# A nanobody against a YafQ family toxin

The surface we are covering belongs to a YafQ family toxin from a type II toxin-antitoxin system of Weissella. It is mostly helical, with a stripe of acidic side chains beside a hydrophobic patch.

Here is the target: MYEIKFSKRFLKDIDNLQFDFNLSQQEIRMAKNEIFDAVDMLAENGTLPAEYFDHELKERPWVGFNEFHVFSDLLVVYFRIDAKQRIRMVRIRNHSNLRQGEE

And here is the starting nanobody: QVQLVESGGGSVQPGESLRLSCQASGRIYDLNSVAWYRQAPGKQRELVARIFRRGITNYGDSAWGRFTISRDNTRNTVYLQMTSLNVEDTAVYYCNGRRVSYGDVPLLIYYWGRGTQVTVSS

This is the structural model for those sequences.
Amino acid sequence: MYEIKFSKRFLKDIDNLQFDFNLSQQEIRMAKNEIFDAVDMLAENGTLPAEYFDHELKERPWVGFNEFHVFSDLLVVYFRIDAKQRIRMVRIRNHSNLRQGEE
Amino acid sequence: QVQLVESGGGSVQPGESLRLSCQASGRIYDLNSVAWYRQAPGKQRELVARIFRRGITNYGDSAWGRFTISRDNTRNTVYLQMTSLNVEDTAVYYCNGRRVSYGDVPLLIYYWGRGTQVTVSS
């Protein structure tokens, strides 16, 4: 089982889902459900089922981080430290923000 | 707070089946996952099965091929169907709920039932 840590930026991204991604209240609830279901699976298994499209990022600034998909355009970035049995939840982004770095 | 109540335990003979039920006081769908654990006398508590909200399941080694976890959201209940029971399945079976808490200090929150006794003896 993995210990889950949440960065301050991740928590801010969660709080700003409506404004950063123009989501309805229903879409916010669905996104949170999917994100935290994935976190629960990561805590249990350290990995995600294939439908999350979980993969390692290979470009700066995210080298060594993983991302998975929620809906078609939300991306959740995390970092796994197997030696410590720890996963850090880092960011929630869309494709445009992730590729451009910041937003 | 979520309260979990197990039922369906009892005494059976080897080879028989039992179905355990875990009912939640809140919506069981509000939990990220629900599991059955068991503890035999003198042993550590072990995972039997876990079902995640999306229906994905994990099984512990003791459950392999014999036990099935399922969820019925309309009845607000998680089941453990146990078949081909043997004496080594004798234990207290606990329902466990897990929720990922979102807040200032986010963490995994665990809810435990009081357990139901399963006894397998001839």

Numbering is sequential along each chain, with no antibody scheme. At the start, the binder's CDR1 and CDR2 loops, joined by Arg98 of CDR3, face the target's Glu34, Asp37, Asp40 and Glu44. Further along CDR3, Val100 and Tyr102 cover the patch around target Phe36.

Every structure and every mutation's effect here is computed, not measured. Each step mutates the best binder so far, which we call the reference.

## Tyr29 to Arg, Val100 to Phe, Asp104 to Ser

For this triple variant, the predicted affinity holds steady. Phe100 keeps valine's contacts with target Phe36, Val39 and Asp40 and adds Phe6, so a ring seems to fit, without evident benefit. Binder position 29 has no stable partner either way, and 104 only grazes target Leu11. We keep the starting design.

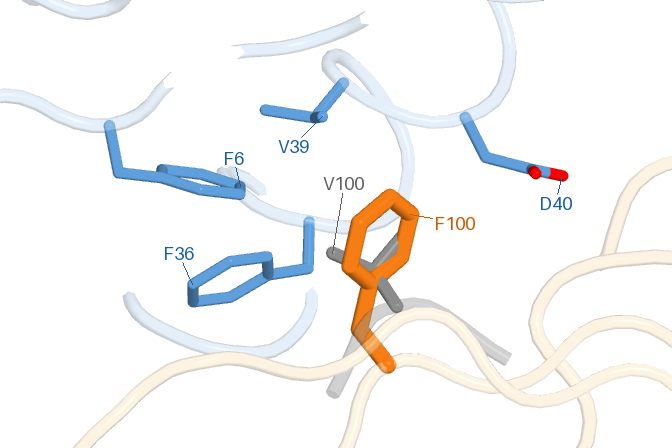
Val100 to Phe, with the old side chain gray, the new one orange, and target Phe6, Phe36, Val39 and Asp40 blue. Only one of the repeated predictions is pictured each time, with dashes for its possible hydrogen bonds; the description keeps to bonds found in a majority of the models.

## Tyr29 to Phe, Gly103 to Leu

The prediction for this pair against the target is favorable, and it becomes the reference. The contacts do not explain why: Gly103 only brushes target Leu11, and neither new side chain holds on to the target.

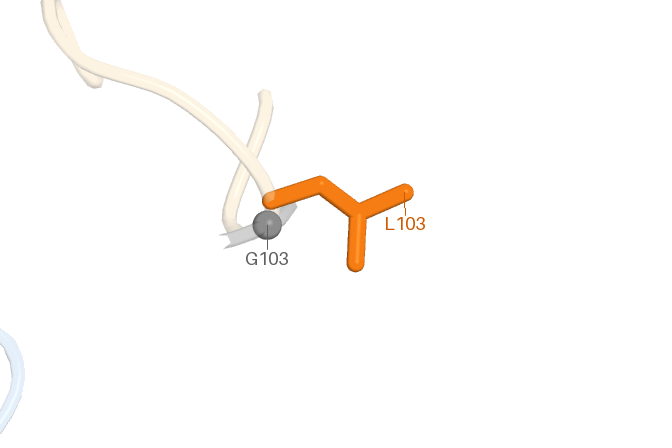
Gly103 to Leu, with no target residue near enough to draw.

## Arg50 to Thr

For the Arg50 to Thr variant, the modelled strength of binding persists. This CDR2 position trades a salt bridge to target Glu44 for a hydrogen bond, and binder Asn58 adds another, while Val100 loses some packing. Neutral donors can apparently stand in for the charge. The reference keeps arginine.

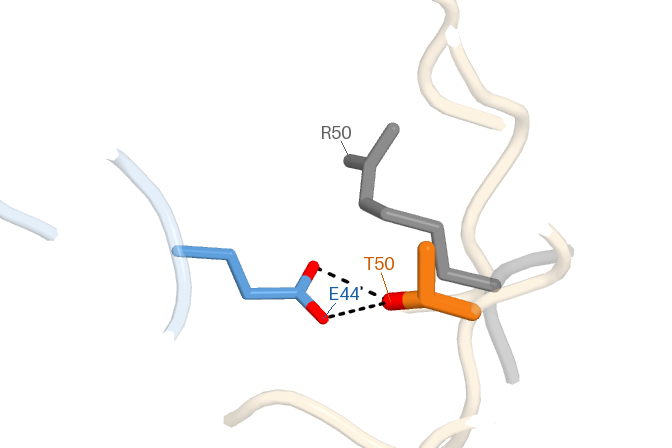
Arg50 to Thr beside target Glu44.

## Ser33 to Val, Arg54 to Val, Tyr102 to Phe

This variant is predicted to bind far less tightly than the reference, and has no reliable pose. Each mutation removes a polar group in use: Ser33 hydrogen-bonds to target Asp40, Arg54 to target Tyr52 alongside a salt bridge to Glu34, and Tyr102 to target Lys32. Any of these losses could matter.

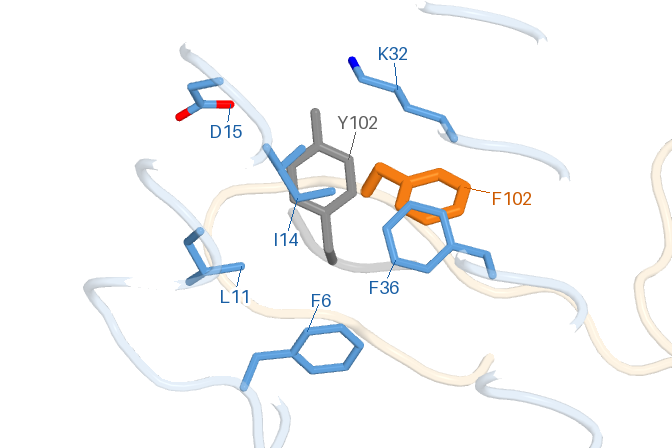
Tyr102 to Phe, laid onto the reference pose near target Leu11, Ile14, Lys32 and Phe36.

## Arg53 to Asn

What Arg53 to Asn produces is tighter predicted binding, and we carry it forward. In CDR2, arginine touches target Asn33 and forms a salt bridge with Asp37; asparagine simply rests against Asp37 and hydrogen-bonds to it. Meanwhile binder Asn32 reaches target Phe36, and binder Leu107 reaches target Ile4. Perhaps the shorter side chain lets the loops settle closer.

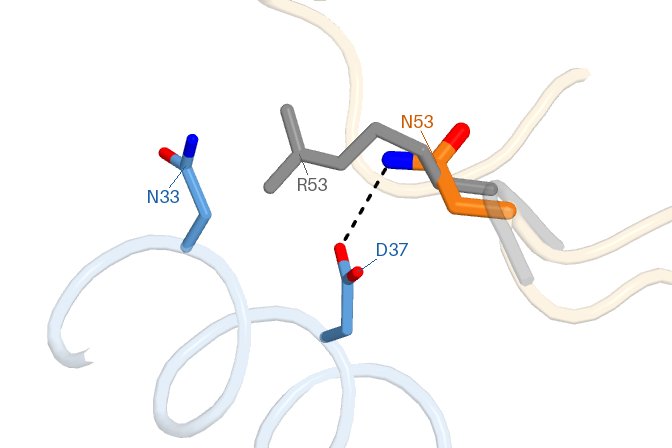
Arg53 to Asn with target Asn33 and Asp37.

## Asn53 to Arg, Leu108 to Phe

For this double variant, the computed affinity is about level, so the reference stands. Arg53 regains its salt bridge to target Asp37. In CDR3, Phe108 lies against target Met1, Asp40 and Ala43, which leucine hardly reaches. Since arginine has just fared worse than asparagine, the ring may be offsetting its cost.

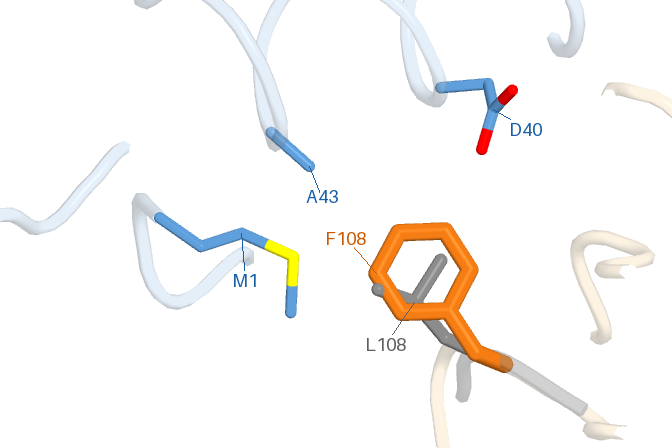
Leu108 to Phe with target Met1, Asp40 and Ala43.

## Phe52 to His

Against this target, Phe52 to His is predicted to be strongly unfavorable. The CDR2 phenyl ring spans target Asp40, Met41 and Glu44. Histidine gains a hydrogen bond to Asp40 but lets go of Glu44. Even among acids, broad nonpolar packing seems worth more here than an extra polar bond.

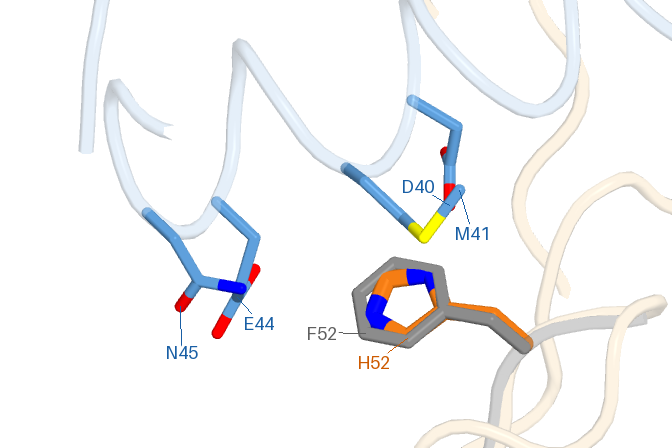
Phe52 to His among target Asp40, Met41, Glu44 and Asn45.

## Arg50 to Lys, Arg54 to Asn

For this variant, the expected strength of binding shrinks sharply, and no dependable pose emerges. The two arginines pair with target Glu44 and Glu34, respectively. Lys50 keeps the charge, while Asn54 loses both charge and reach. With threonine tolerated at 50, we might suspect 54, but neither mutation is isolated.

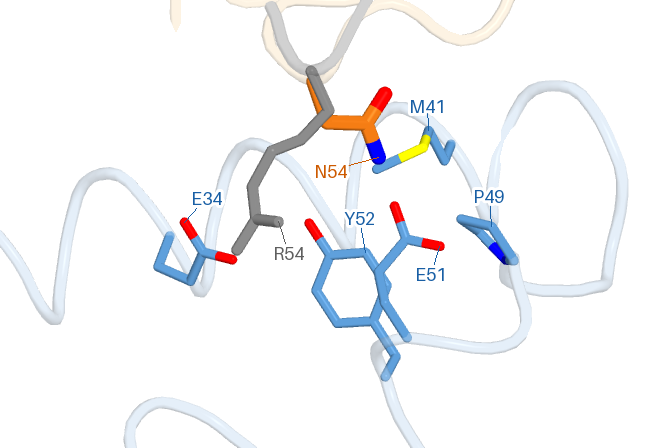
Arg54 to Asn, laid onto the reference pose near target Glu34, Glu51 and Tyr52.

## Asn32 to Leu

The modelled complex with the Asn32 to Leu variant is much weaker than the reference's. In CDR1, asparagine hydrogen-bonds to target Asp37 and sits against Phe36 and Asp40. Leucine keeps none of this, and the pose shifts, breaking the hydrogen bonds of binder Ser33 and Asn53 despite new packing elsewhere. The amide probably helps hold the loops in register.

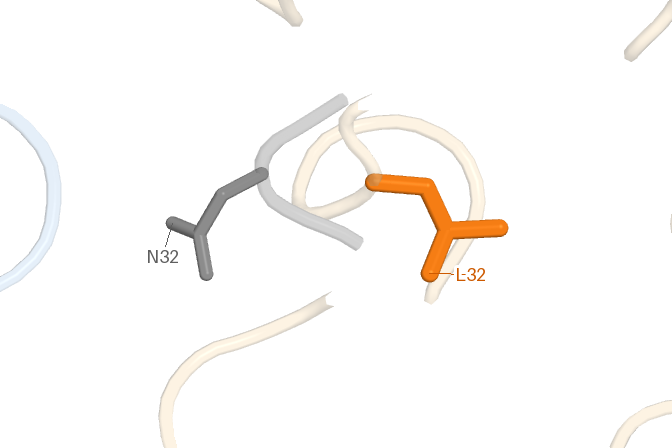
Asn32 to Leu, with the old binder laid onto the new pose and no target residue near enough to draw.

## Ser33 to Ala

What Ser33 to Ala produces is far weaker predicted binding, with no trustworthy placement on the target. Alanine removes just the hydroxyl that bonds to target Asp40. That suggests this small CDR1 contact is an anchor, and its loss could also account for the earlier variant carrying Val33.

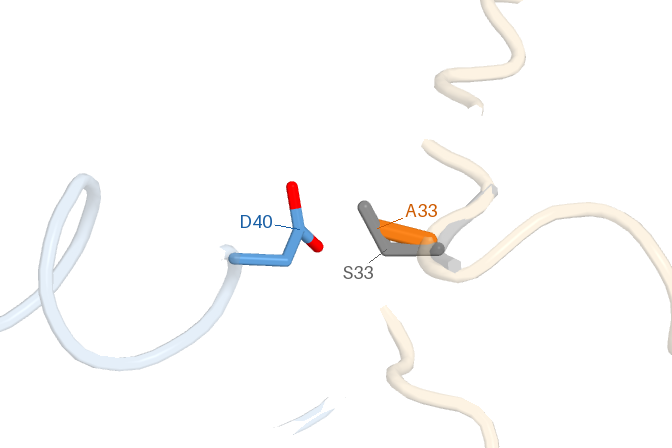
Ser33 to Ala, laid onto the reference pose beside target Asp40.

## Arg50 to Glu

For the Arg50 to Glu variant, the predicted affinity declines steeply, and the pose becomes uncertain. An acid now replaces a salt-bridge partner of target Glu44. Because neutral threonine is tolerated, repulsion is a likelier cause than the missing bridge.

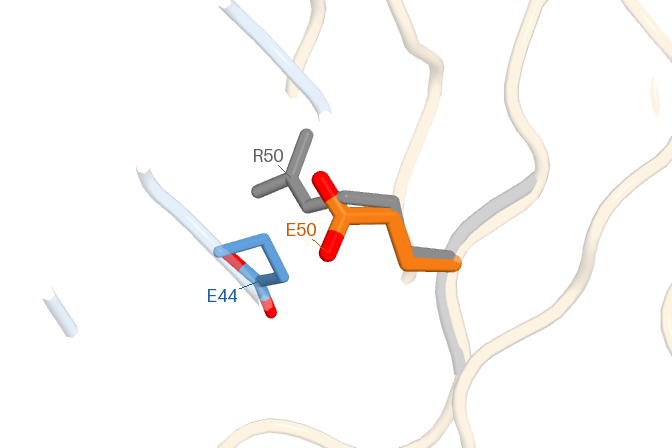
Arg50 to Glu, laid onto the reference pose beside target Glu44.

## Ile28 to Leu, Arg54 to Lys, Leu108 to Phe

The computed effect of this trio is favorable, and all three enter the reference. Where Arg54 pairs only with target Glu34, lysine bridges Glu34 and Glu51 and lies along Met41 and Tyr52. Phe108 firms up the contact with target Met1 and Ala43. Binder position 28 has no lasting contact before or after. Both gains are plausible causes, and we cannot divide the credit.

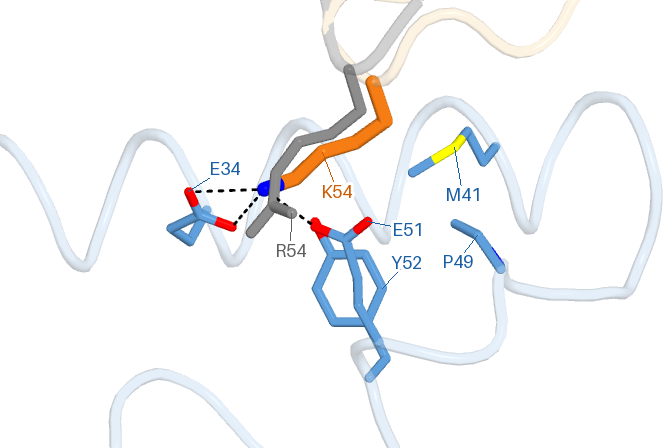
Arg54 to Lys among target Glu34, Met41, Glu51 and Tyr52.

## Arg27 to Met, Asn32 to Asp, Lys54 to Ile

For this variant, the modelled strength of binding shrinks greatly, leaving no credible pose. Arg27 has no steady partner to lose, but Asp32 would put negative charge beside target Asp37 and Asp40, and Ile54 cannot bridge target Glu34 and Glu51. All three make the binder less positive, which probably suits this acidic face poorly.

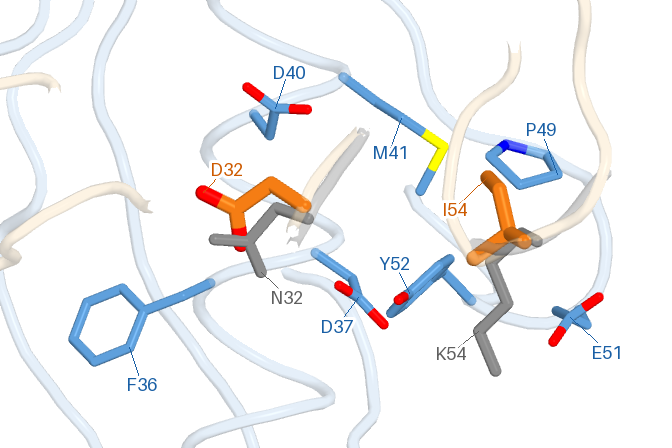
Lys54 to Ile and Asn32 to Asp, laid onto the reference pose near target Asp37, Asp40, Glu51 and Tyr52.

## Asn53 to Arg, Lys54 to Arg, Leu107 to Glu

This variant is expected to bind much less tightly than the reference. Arg53 forms its salt bridge with target Asp37, but Arg54 retains only Glu34 of lysine's partners. In CDR3, Glu107 gives up leucine's packing against target Ile4 and Phe6, a nonpolar spot ill suited to a carboxylate. All three may contribute.

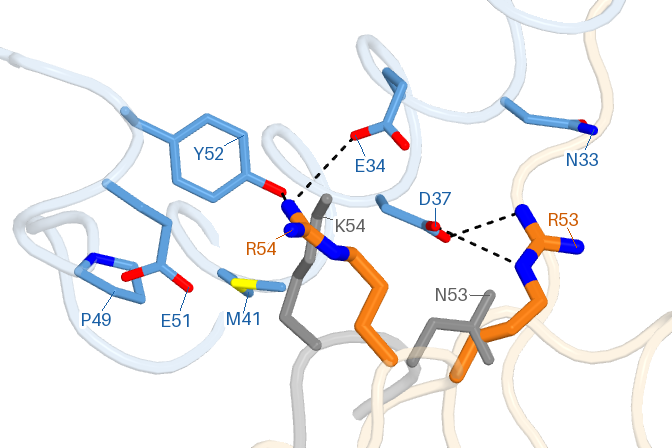
Lys54 to Arg and Asn53 to Arg near target Glu34, Asp37 and Glu51.

## Asn32 to His, Arg98 to Ser

The prediction for this pair is highly unfavorable, with no settled pose. Serine cannot replace Arg98's salt bridges to target Asp40 and Glu44, and histidine may be too bulky to copy Asn32's hydrogen bond to target Asp37. Either could be responsible.

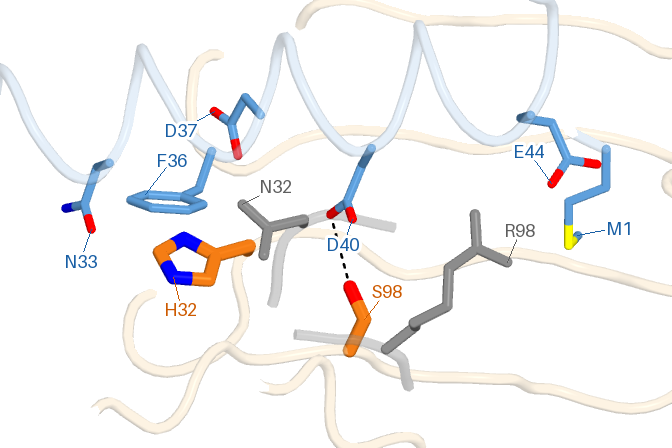
Asn32 to His and Arg98 to Ser near target Asp37, Asp40 and Glu44.

## Val100 to Gly

What Val100 to Gly produces is much weaker computed binding. Valine nestles against target Phe36, Val39 and Asp40, whereas glycine only skims Phe36. Binder Tyr102 also loses target Phe6 and Leu11. Since phenylalanine appears tolerated here, the position likely needs nonpolar bulk, both to cover the patch and to steady CDR3.

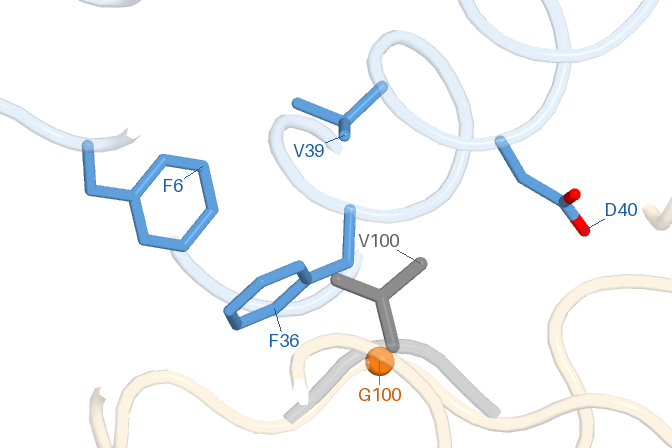
Val100 to Gly with target Phe6, Phe36, Val39 and Asp40.

## What this target wants

The best design comes from the twelfth step and is predicted to bind far better than the start. It carries Ile28 to Leu, Tyr29 to Phe, Arg53 to Asn, Arg54 to Lys, Gly103 to Leu and Leu108 to Phe.

Its sequence is: QVQLVESGGGSVQPGESLRLSCQASGRLFDLNSVAWYRQAPGKQRELVARIFNKGITNYGDSAWGRFTISRDNTRNTVYLQMTSLNVEDTAVYYCNGRRVSYLDVPLFIYYWGRGTQVTVSS

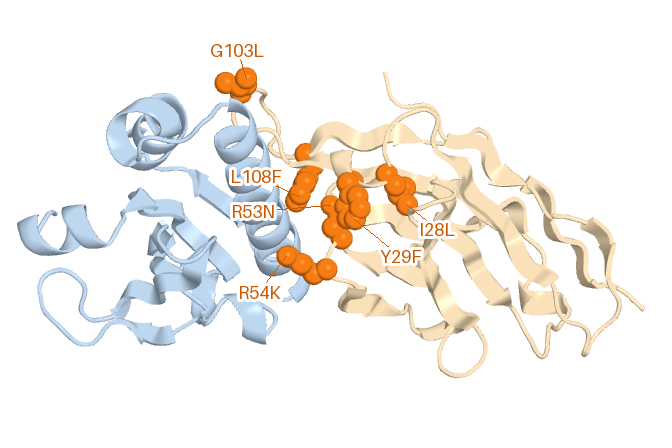
The final complex, with the target pale blue, the binder pale orange and the mutated side chains as orange spheres.

Along the acidic stripe, the predictions favor compact hydrogen-bond donors: binder Asn32 and Asn53 for target Asp37, and binder Ser33 for target Asp40. They also favor positive side chains that reach two acids at once, the binder's Lys54 and Arg98, though that evidence comes from combined mutations. Charge is not needed everywhere, as binder position 50 accepts threonine.

For packing, they favor phenylalanine at binder position 52 and nonpolar bulk at 100, with Tyr102, Leu107 and Phe108 covering the neighboring hydrophobic surface. They argue against placing acids opposite the stripe, stripping the polar groups from binder positions 32 and 33, and making the packing residues polar or tiny.